The target is a maltose/galactoside acetyltransferase domain-containing protein from Bacteroidales.

Target sequence: MRKLFYVFYTCWIRKNFKQMNGIVKSPIFLCGGKYISIGQNTIIGRNVCLQCWDKYKNESFYPELSIGHNSSVRDDGHITCCNKILIGNGVRIGPKVLITDNSHGASTRELLELNPIERPLFSKGPVIIEDNVWIGEKASIMPNVKIGKGAIIGANSVVTKDVSSYSIVGGNPARVLKQL

Starting binder sequence: SDNPIYFDGEDFDPEEFKKIFELLLGKNPEKAYKRLKKIIEKYAKKVSPEIYEMMKDFLKEFKEDPNIFLKYV

Computed backbone of the complex, before any changes:
Amino acid sequence: MRKLFYVFYTCWIRKNFKQMNGIVKSPIFLCGGKYISIGQNTIIGRNVCLQCWDKYKNESFYPELSIGHNSSVRDDGHITCCNKILIGNGVRIGPKVLITDNSHGASTRELLELNPIERPLFSKGPVIIEDNVWIGEKASIMPNVKIGKGAIIGANSVVTKDVSSYSIVGGNPARVLKQL
Amino acid sequence: SDNPIYFDGEDFDPEEFKKIFELLLGKNPEKAYKRLKKIIEKYAKKVSPEIYEMMKDFLKEFKEDPNIFLKYV
Repeated sequence: MRKLFYVFYTCWIRKNFKQMNGIVKSPIFLCGGKYISIGQNTIIGRNVCLQCWDKYKNESFYPELSIGHNSSVRDDGHITCCNKILIGNGVRIGPKVLITDNSHGASTRELLELNPIERPLFSKGPVIIEDNVWIGEKASIMPNVKIGKGAIIGANSVVTKDVSSYSIVGGNPARVLKQL
Repeated sequence: SDNPIYFDGEDFDPEEFKKIFELLLGKNPEKAYKRLKKIIEKYAKKVSPEIYEMMKDFLKEFKEDPNIFLKYV
């Protein structure tokens, strides 16, 4: 029974997290787990990548990644943090979703002269996902975005701006489809 | 800073862990420990030295407090 296996798996790896009160389905790719807190009854799906960068090249960061209670990150999700990503309670994150508070560098002429891999890591601002948000499969949540309580993010959407509570957004870039 | 760690779980047989859980519910933690130790030793050659040390640390913790799994049930 794979459910019991995930209990043992989670117990085995739990000390690699700041706090792990949920369940991790194997396998997981983990970077900077000492900055990552996972609430009770939260499920991290298979092949999820959770990254907190406290250093990149010659720069230091103070990342915080937290996921509240009764939430989920479905299979193949990727959350990458160098600043702050706060995910609330009852949040459902669909498969293959990207959540990032960072990118490689500001868009200046000097930085664009560099090979992309040599550009520094930069965060425009935190990502805040409030309670009971539902993020559809393959959506991307970009830096400096607050998603209000109960919002719905359509599949394959690219969210570049704040999303009001109880609204439905979709598309690339995402726009309001309905305000409830 | 921490190096990235990939925690593979695909080589484990879930049915071996089912028996450990049954032994814990039946209040037989010594047999549960012996089974877990055997599983970990089986995987010693299949994982990196770093991962194996983490498994051994977990085995020691389990011996001292077998009820750690029950907190997640």

All structures and binding outcomes here come from computation, not measurement.

## Trial 1: F21R, F58Y

What happens with more polar side chains in binder helices 1 and 3?

Prediction: The variant binds far worse than the starting design, which remains the template (the best design so far). F21 lay against target L4, and F58 against target C11 and W12. The variant cannot be placed reliably; added polarity may suit this greasy surface poorly.

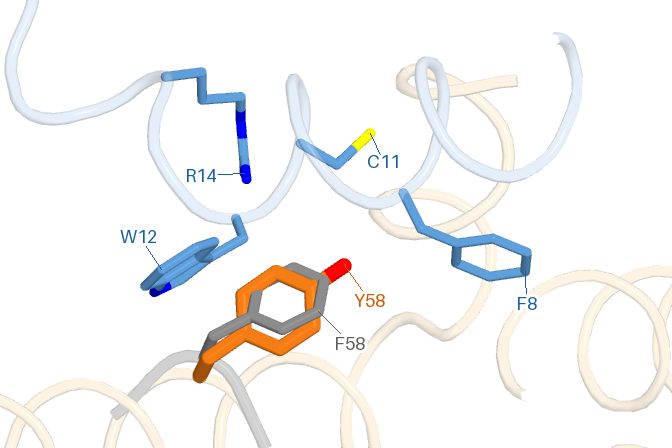
F58Y laid onto the template's pose near target F8, C11, W12 and R14, with the old side chain gray, the new one orange and target residues blue. In every panel, a dashed line is a polar contact in that particular model; the discussion ignores those that don't recur across predictions.

## Trial 2: D2N, M54N

How does asparagine fare in the binder's opening loop and helix 3?

Prediction: The modelled interaction gets stronger, and both substitutions enter the template. N2 still touches target K34 and adds a hydrogen bond to target D54, which aspartate may have repelled. Binder M54 only grazed target W12 and N16, whereas N54 hydrogen-bonds to the W12 backbone and to N16. Either change could be responsible.

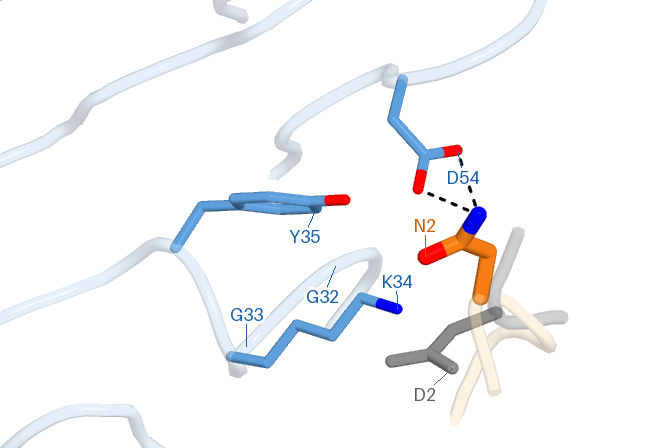
D2N near target K34 and D54.

## Trial 3: G9V

What if the loop after the binder's strand gains a side chain?

Prediction: This design binds better and becomes the template. Glycine hardly reached the target. Valine nestles against target F5 and Y9 while its backbone hydrogen-bonds to target S26, so it probably fills an unused hydrophobic space.

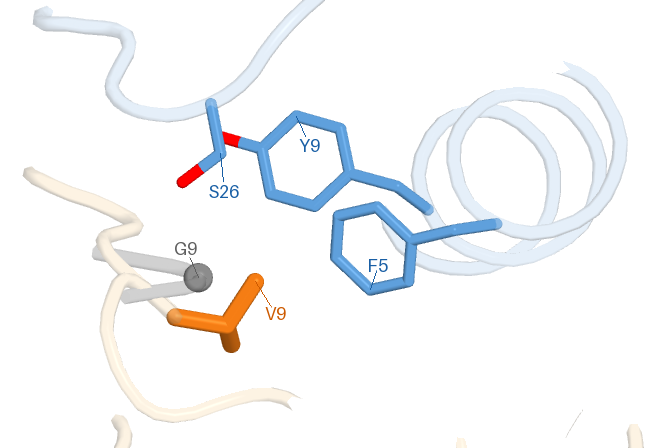
G9V with target F5, Y9 and S26.

## Trial 4: Y6K, Y72F

What comes of replacing the tyrosines in the binder's strand and helix 4?

Prediction: The pair is far inferior by the score and is dropped. Y6 rested on target P27 and F29, and Y72 on target C11 and R14. No dependable complex emerges, and the two effects cannot be separated.

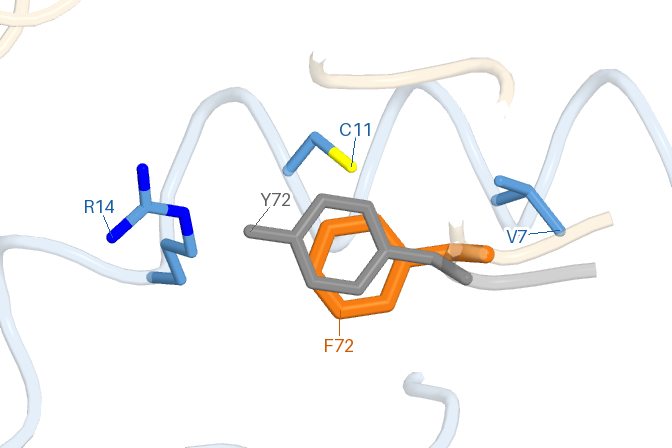
Y72F near target V7, C11 and R14.

## Trial 5: Y6M, E50K, F69M

How do methionines in the strand and helix 4 fare alongside a charge reversal in helix 3?

Prediction: Binding improves in the model, and all three carry forward. M6 keeps target F29 but leaves P27. M69 holds target F8 and C11, where phenylalanine touched V7 and F8. K50 gives up glutamate's hydrogen bond to target N16. Meanwhile, binder N2 gains contacts with target C31, W53 and the D54 backbone. No single substitution can take the credit.

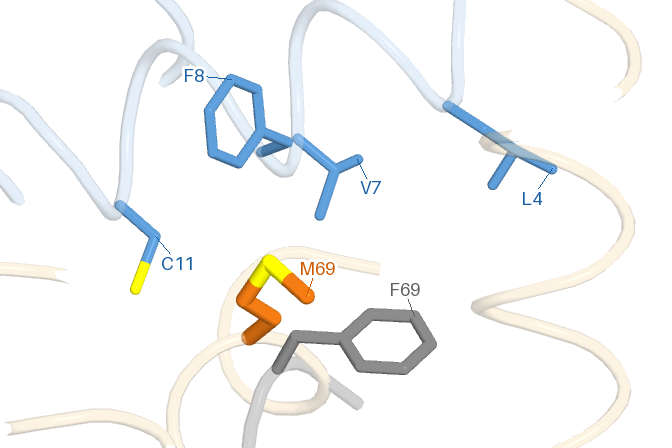
F69M with target L4, V7, F8 and C11.

## Trial 6: P4Q, K18E

What do glutamine before the strand and glutamate in helix 1 do?

Prediction: The modelled interaction becomes much weaker, so the template stands. Binder position 4 shifts from target F29 to C31. E18 keeps lysine's contact with target L4 and adds a hydrogen bond to the target M1 backbone, evidently not enough to rescue the pair.

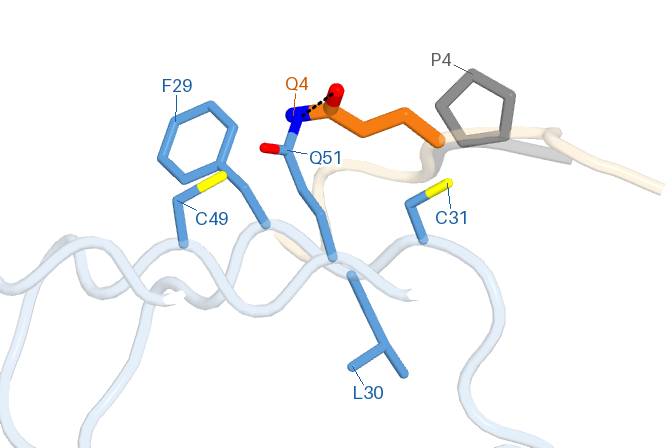
P4Q near target F29, L30 and C31.

## Trial 7: P4Q, Y72F

What if that glutamine is paired with phenylalanine in helix 4?

Prediction: This variant also binds far worse and is set aside. Q4 again trades target F29 for C31. F72 keeps most of tyrosine's packing but loses target N21 and the hydrogen bond to the target M20 backbone. Either loss could matter.

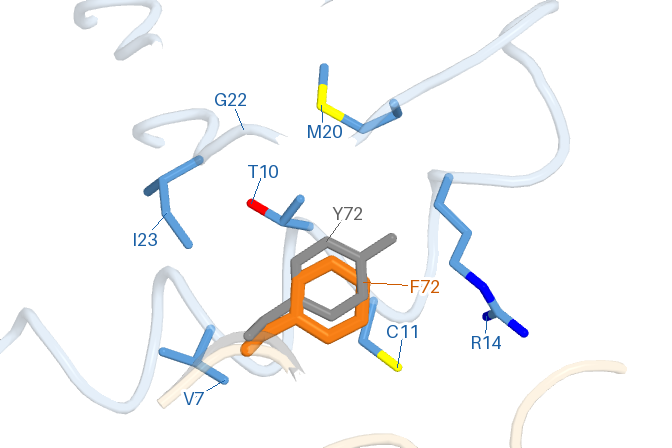
Y72F with target V7, T10, C11, R14 and M20.

## Trial 8: N2L, E10Q, E61T

What follows from leucine in the opening loop and the removal of two negative charges?

Prediction: By the score, the result is far inferior, and the template is unchanged. L2 still touches target C31 and W53 but loses asparagine's hydrogen bonds to the target D54 and K55 backbone. T61 cannot form glutamate's salt bridges with target R14 and K15. Binder position 10 has little contact either way, making the lost polar bonds the likelier cause.

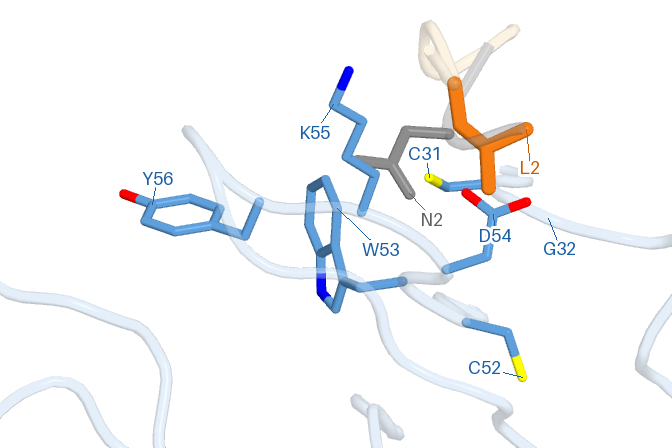
N2L near target C31, W53, D54 and K55.

## Trial 9: Y72F

What does removing this helix 4 hydroxyl do on its own?

Prediction: The modelled interaction weakens sharply, so tyrosine stays. The ring still meets target T10, C11 and R14, but contacts with V7 and N21 disappear, along with the hydrogen bond to the M20 backbone. The hydroxyl probably anchors this end of the binder.

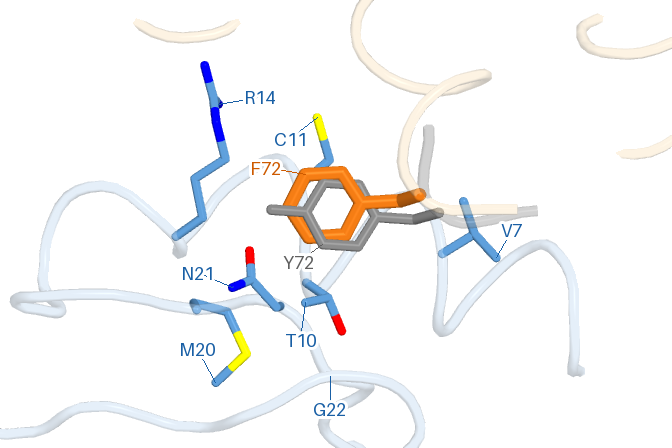
Y72F with target V7, C11, R14, M20 and N21.

## Trial 10: N3K, Y72F

How does the same substitution fare with lysine in the opening loop?

Prediction: It binds worse than the template and is not kept. F72 again lacks the bond to target M20. Binder N3 only brushed target L30 and C31, and K3 only brushes L30. The contacts do not explain why the drop is milder than with Y72F alone.

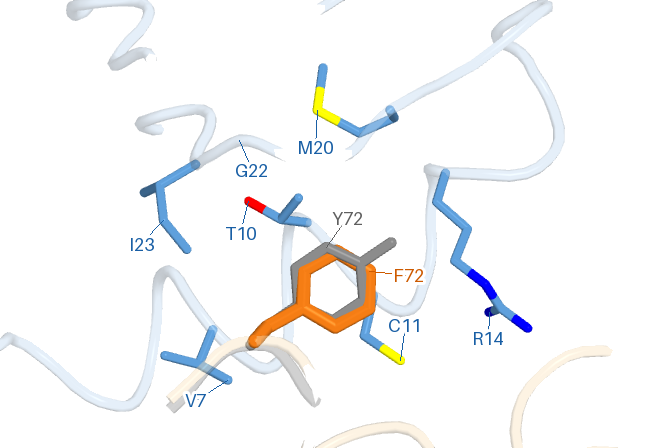
Y72F near target T10, C11, R14 and M20.

## Trial 11: P4I, K18I, F21I

What about isoleucine before the strand and twice in helix 1?

Prediction: The design scores as far inferior and is discarded. P4 sat on target F29, K18 on target L4, and F21 on target L4 and V7. The variant has no trustworthy placement, suggesting that hydrophobicity alone is not enough at these sites.

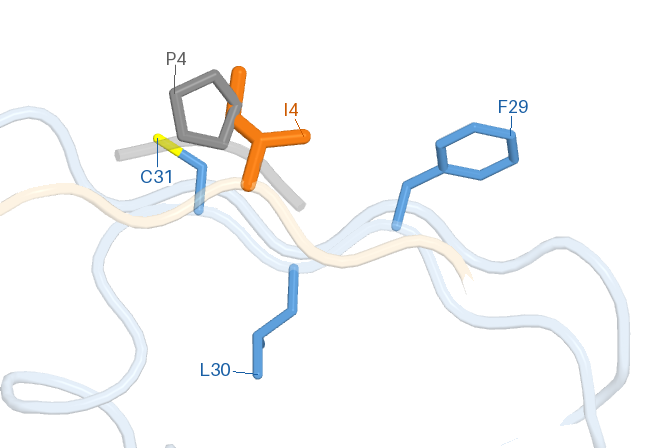
P4I near target F29, L30 and C31.

## Trial 12: P4Q

What does glutamine before the strand do by itself?

Prediction: Binding is much weaker in the model, and proline remains. Q4 moves from target F29 to C31, while binder N2 loses C31 and its bond to the target D54 backbone. Proline's rigid ring may both cover F29 and hold the opening loop in position.

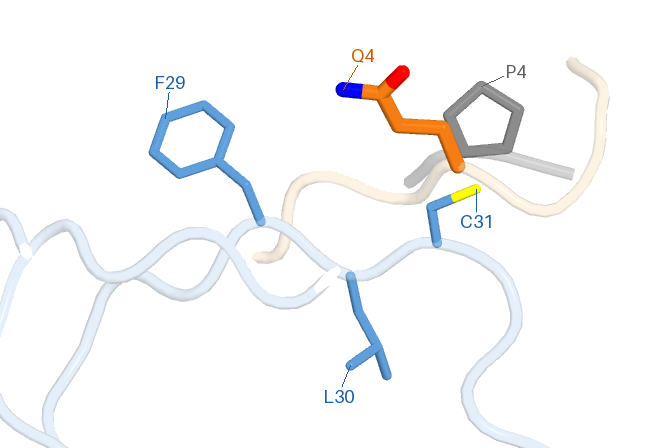
P4Q with target F29, L30 and C31.

## Trial 13: N2E, D11S, M55Y

What results from moving a negative charge between loops and enlarging a helix 3 residue?

Prediction: The variant binds far worse, leaving the template in place. N2 bonded to the target backbone at D54 and K55, D11 touched target F5, and M55 lay on target W12. No reliable pose shows the new contacts, but glutamate might be repelled by target D54, or tyrosine might crowd W12.

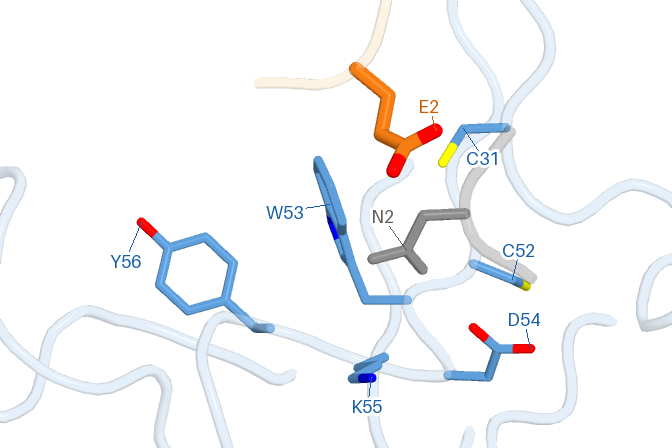
N2E laid onto the template's pose near target C31, W53, D54 and K55.

## Trial 14: F7H, V9H, K18F

How do histidines in and after the strand fare with phenylalanine in helix 1?

Prediction: The modelled interaction is far weaker, and none is adopted. F7 packed among target Y9, W12, I13, N16 and I28, V9 against target F5 and W12, and K18 against target L4. The new arrangement is uncertain, though polar histidines plausibly suit this largely hydrophobic patch poorly.

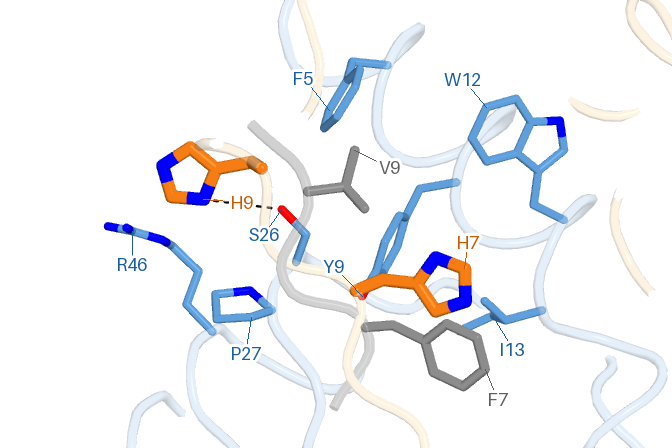
F7H and V9H near target F5, Y9, W12 and I13.

## Trial 15: F58I

What if a branched side chain replaces the ring in helix 3?

Prediction: Isoleucine is far inferior by the score, so phenylalanine stays. Both touch target F8, C11 and W12, so the local contacts do not explain the drop. Binder N2 loses several distant contacts, hinting that the smaller side chain changes how the binder sits.

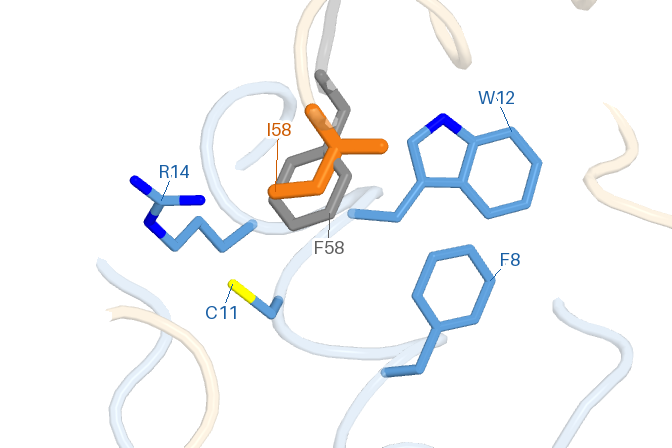
F58I with target F8, C11, W12 and R14.

## Trial 16: S1P, F7Y, E61P

What do prolines at the N-terminus and in helix 3 do alongside tyrosine in the strand?

Prediction: This combination binds far worse and is dropped. S1 made little contact, F7 sat in the patch around target W12 and I13, and E61 paired with target R14 and K15. The complex cannot be modelled with confidence. Proline removes that charge and may bend the helix, while tyrosine's hydroxyl may not fit.

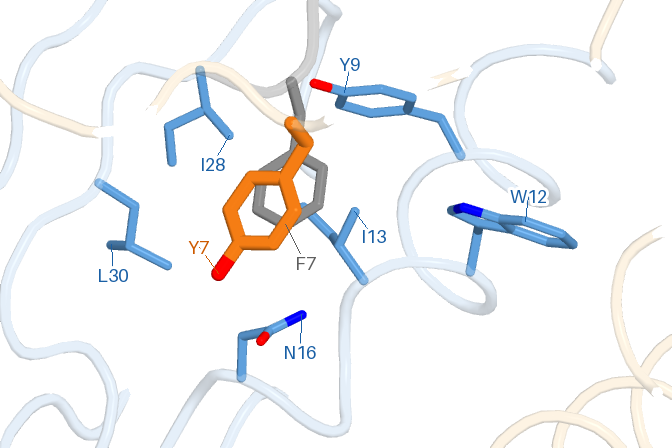
F7Y near target Y9, W12, I13, N16 and I28.

## Trial 17: E61Q

What happens when this helix 3 residue keeps its size but loses its charge?

Prediction: The modelled interaction gets much weaker, and glutamate is retained. Q61 touches and hydrogen-bonds to target K15, but the salt bridges to R14 and K15 are gone. The negative charge itself appears to matter.

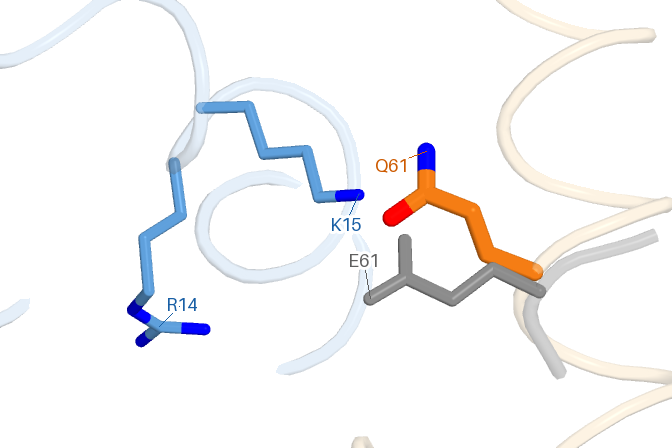
E61Q with target R14 and K15.

## What this target wants

The best design is the template from trial 5, carrying D2N, Y6M, G9V, E50K, M54N and F69M. It has a confidently modelled interface and is predicted to bind far better than the start.

Final sequence: SNNPIMFDVEDFDPEEFKKIFELLLGKNPEKAYKRLKKIIEKYAKKVSPKIYENMKDFLKEFKEDPNIMLKYV

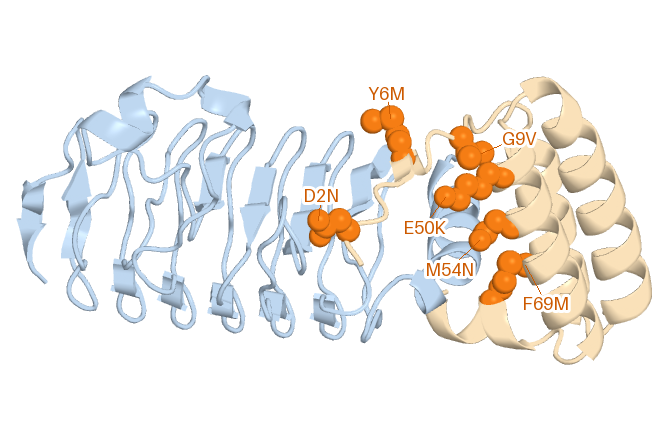
The final complex, with the target pale blue, the binder pale orange and side chains that differ from the start as orange spheres.

The predictions favor a hydrophobic face against the target helix bearing L4, F5, F8, C11 and W12. Binder F7, F17, F21, M55 and M69 contribute, with single substitutions supporting valine over glycine at 9 and phenylalanine over isoleucine at 58. Alongside, the backbones of binder I5 and F7 pair with target L30 and I28, and a rigid P4 rests on target F29.

Around this core, the predictions favor specific polar partners: a negative charge at binder 61 for target R14 and K15, and a tyrosine hydroxyl at 72 for the target M20 backbone. Asparagines at binder 2 and 54 also supply hydrogen bonds, though they were only introduced together.

The clearest substitutions to avoid are P4Q, F58I, E61Q and Y72F, each predicted to weaken binding greatly on its own. More polar replacements at binder 7, 9, 21 and 58 also look unfavorable, but that evidence comes only from combinations.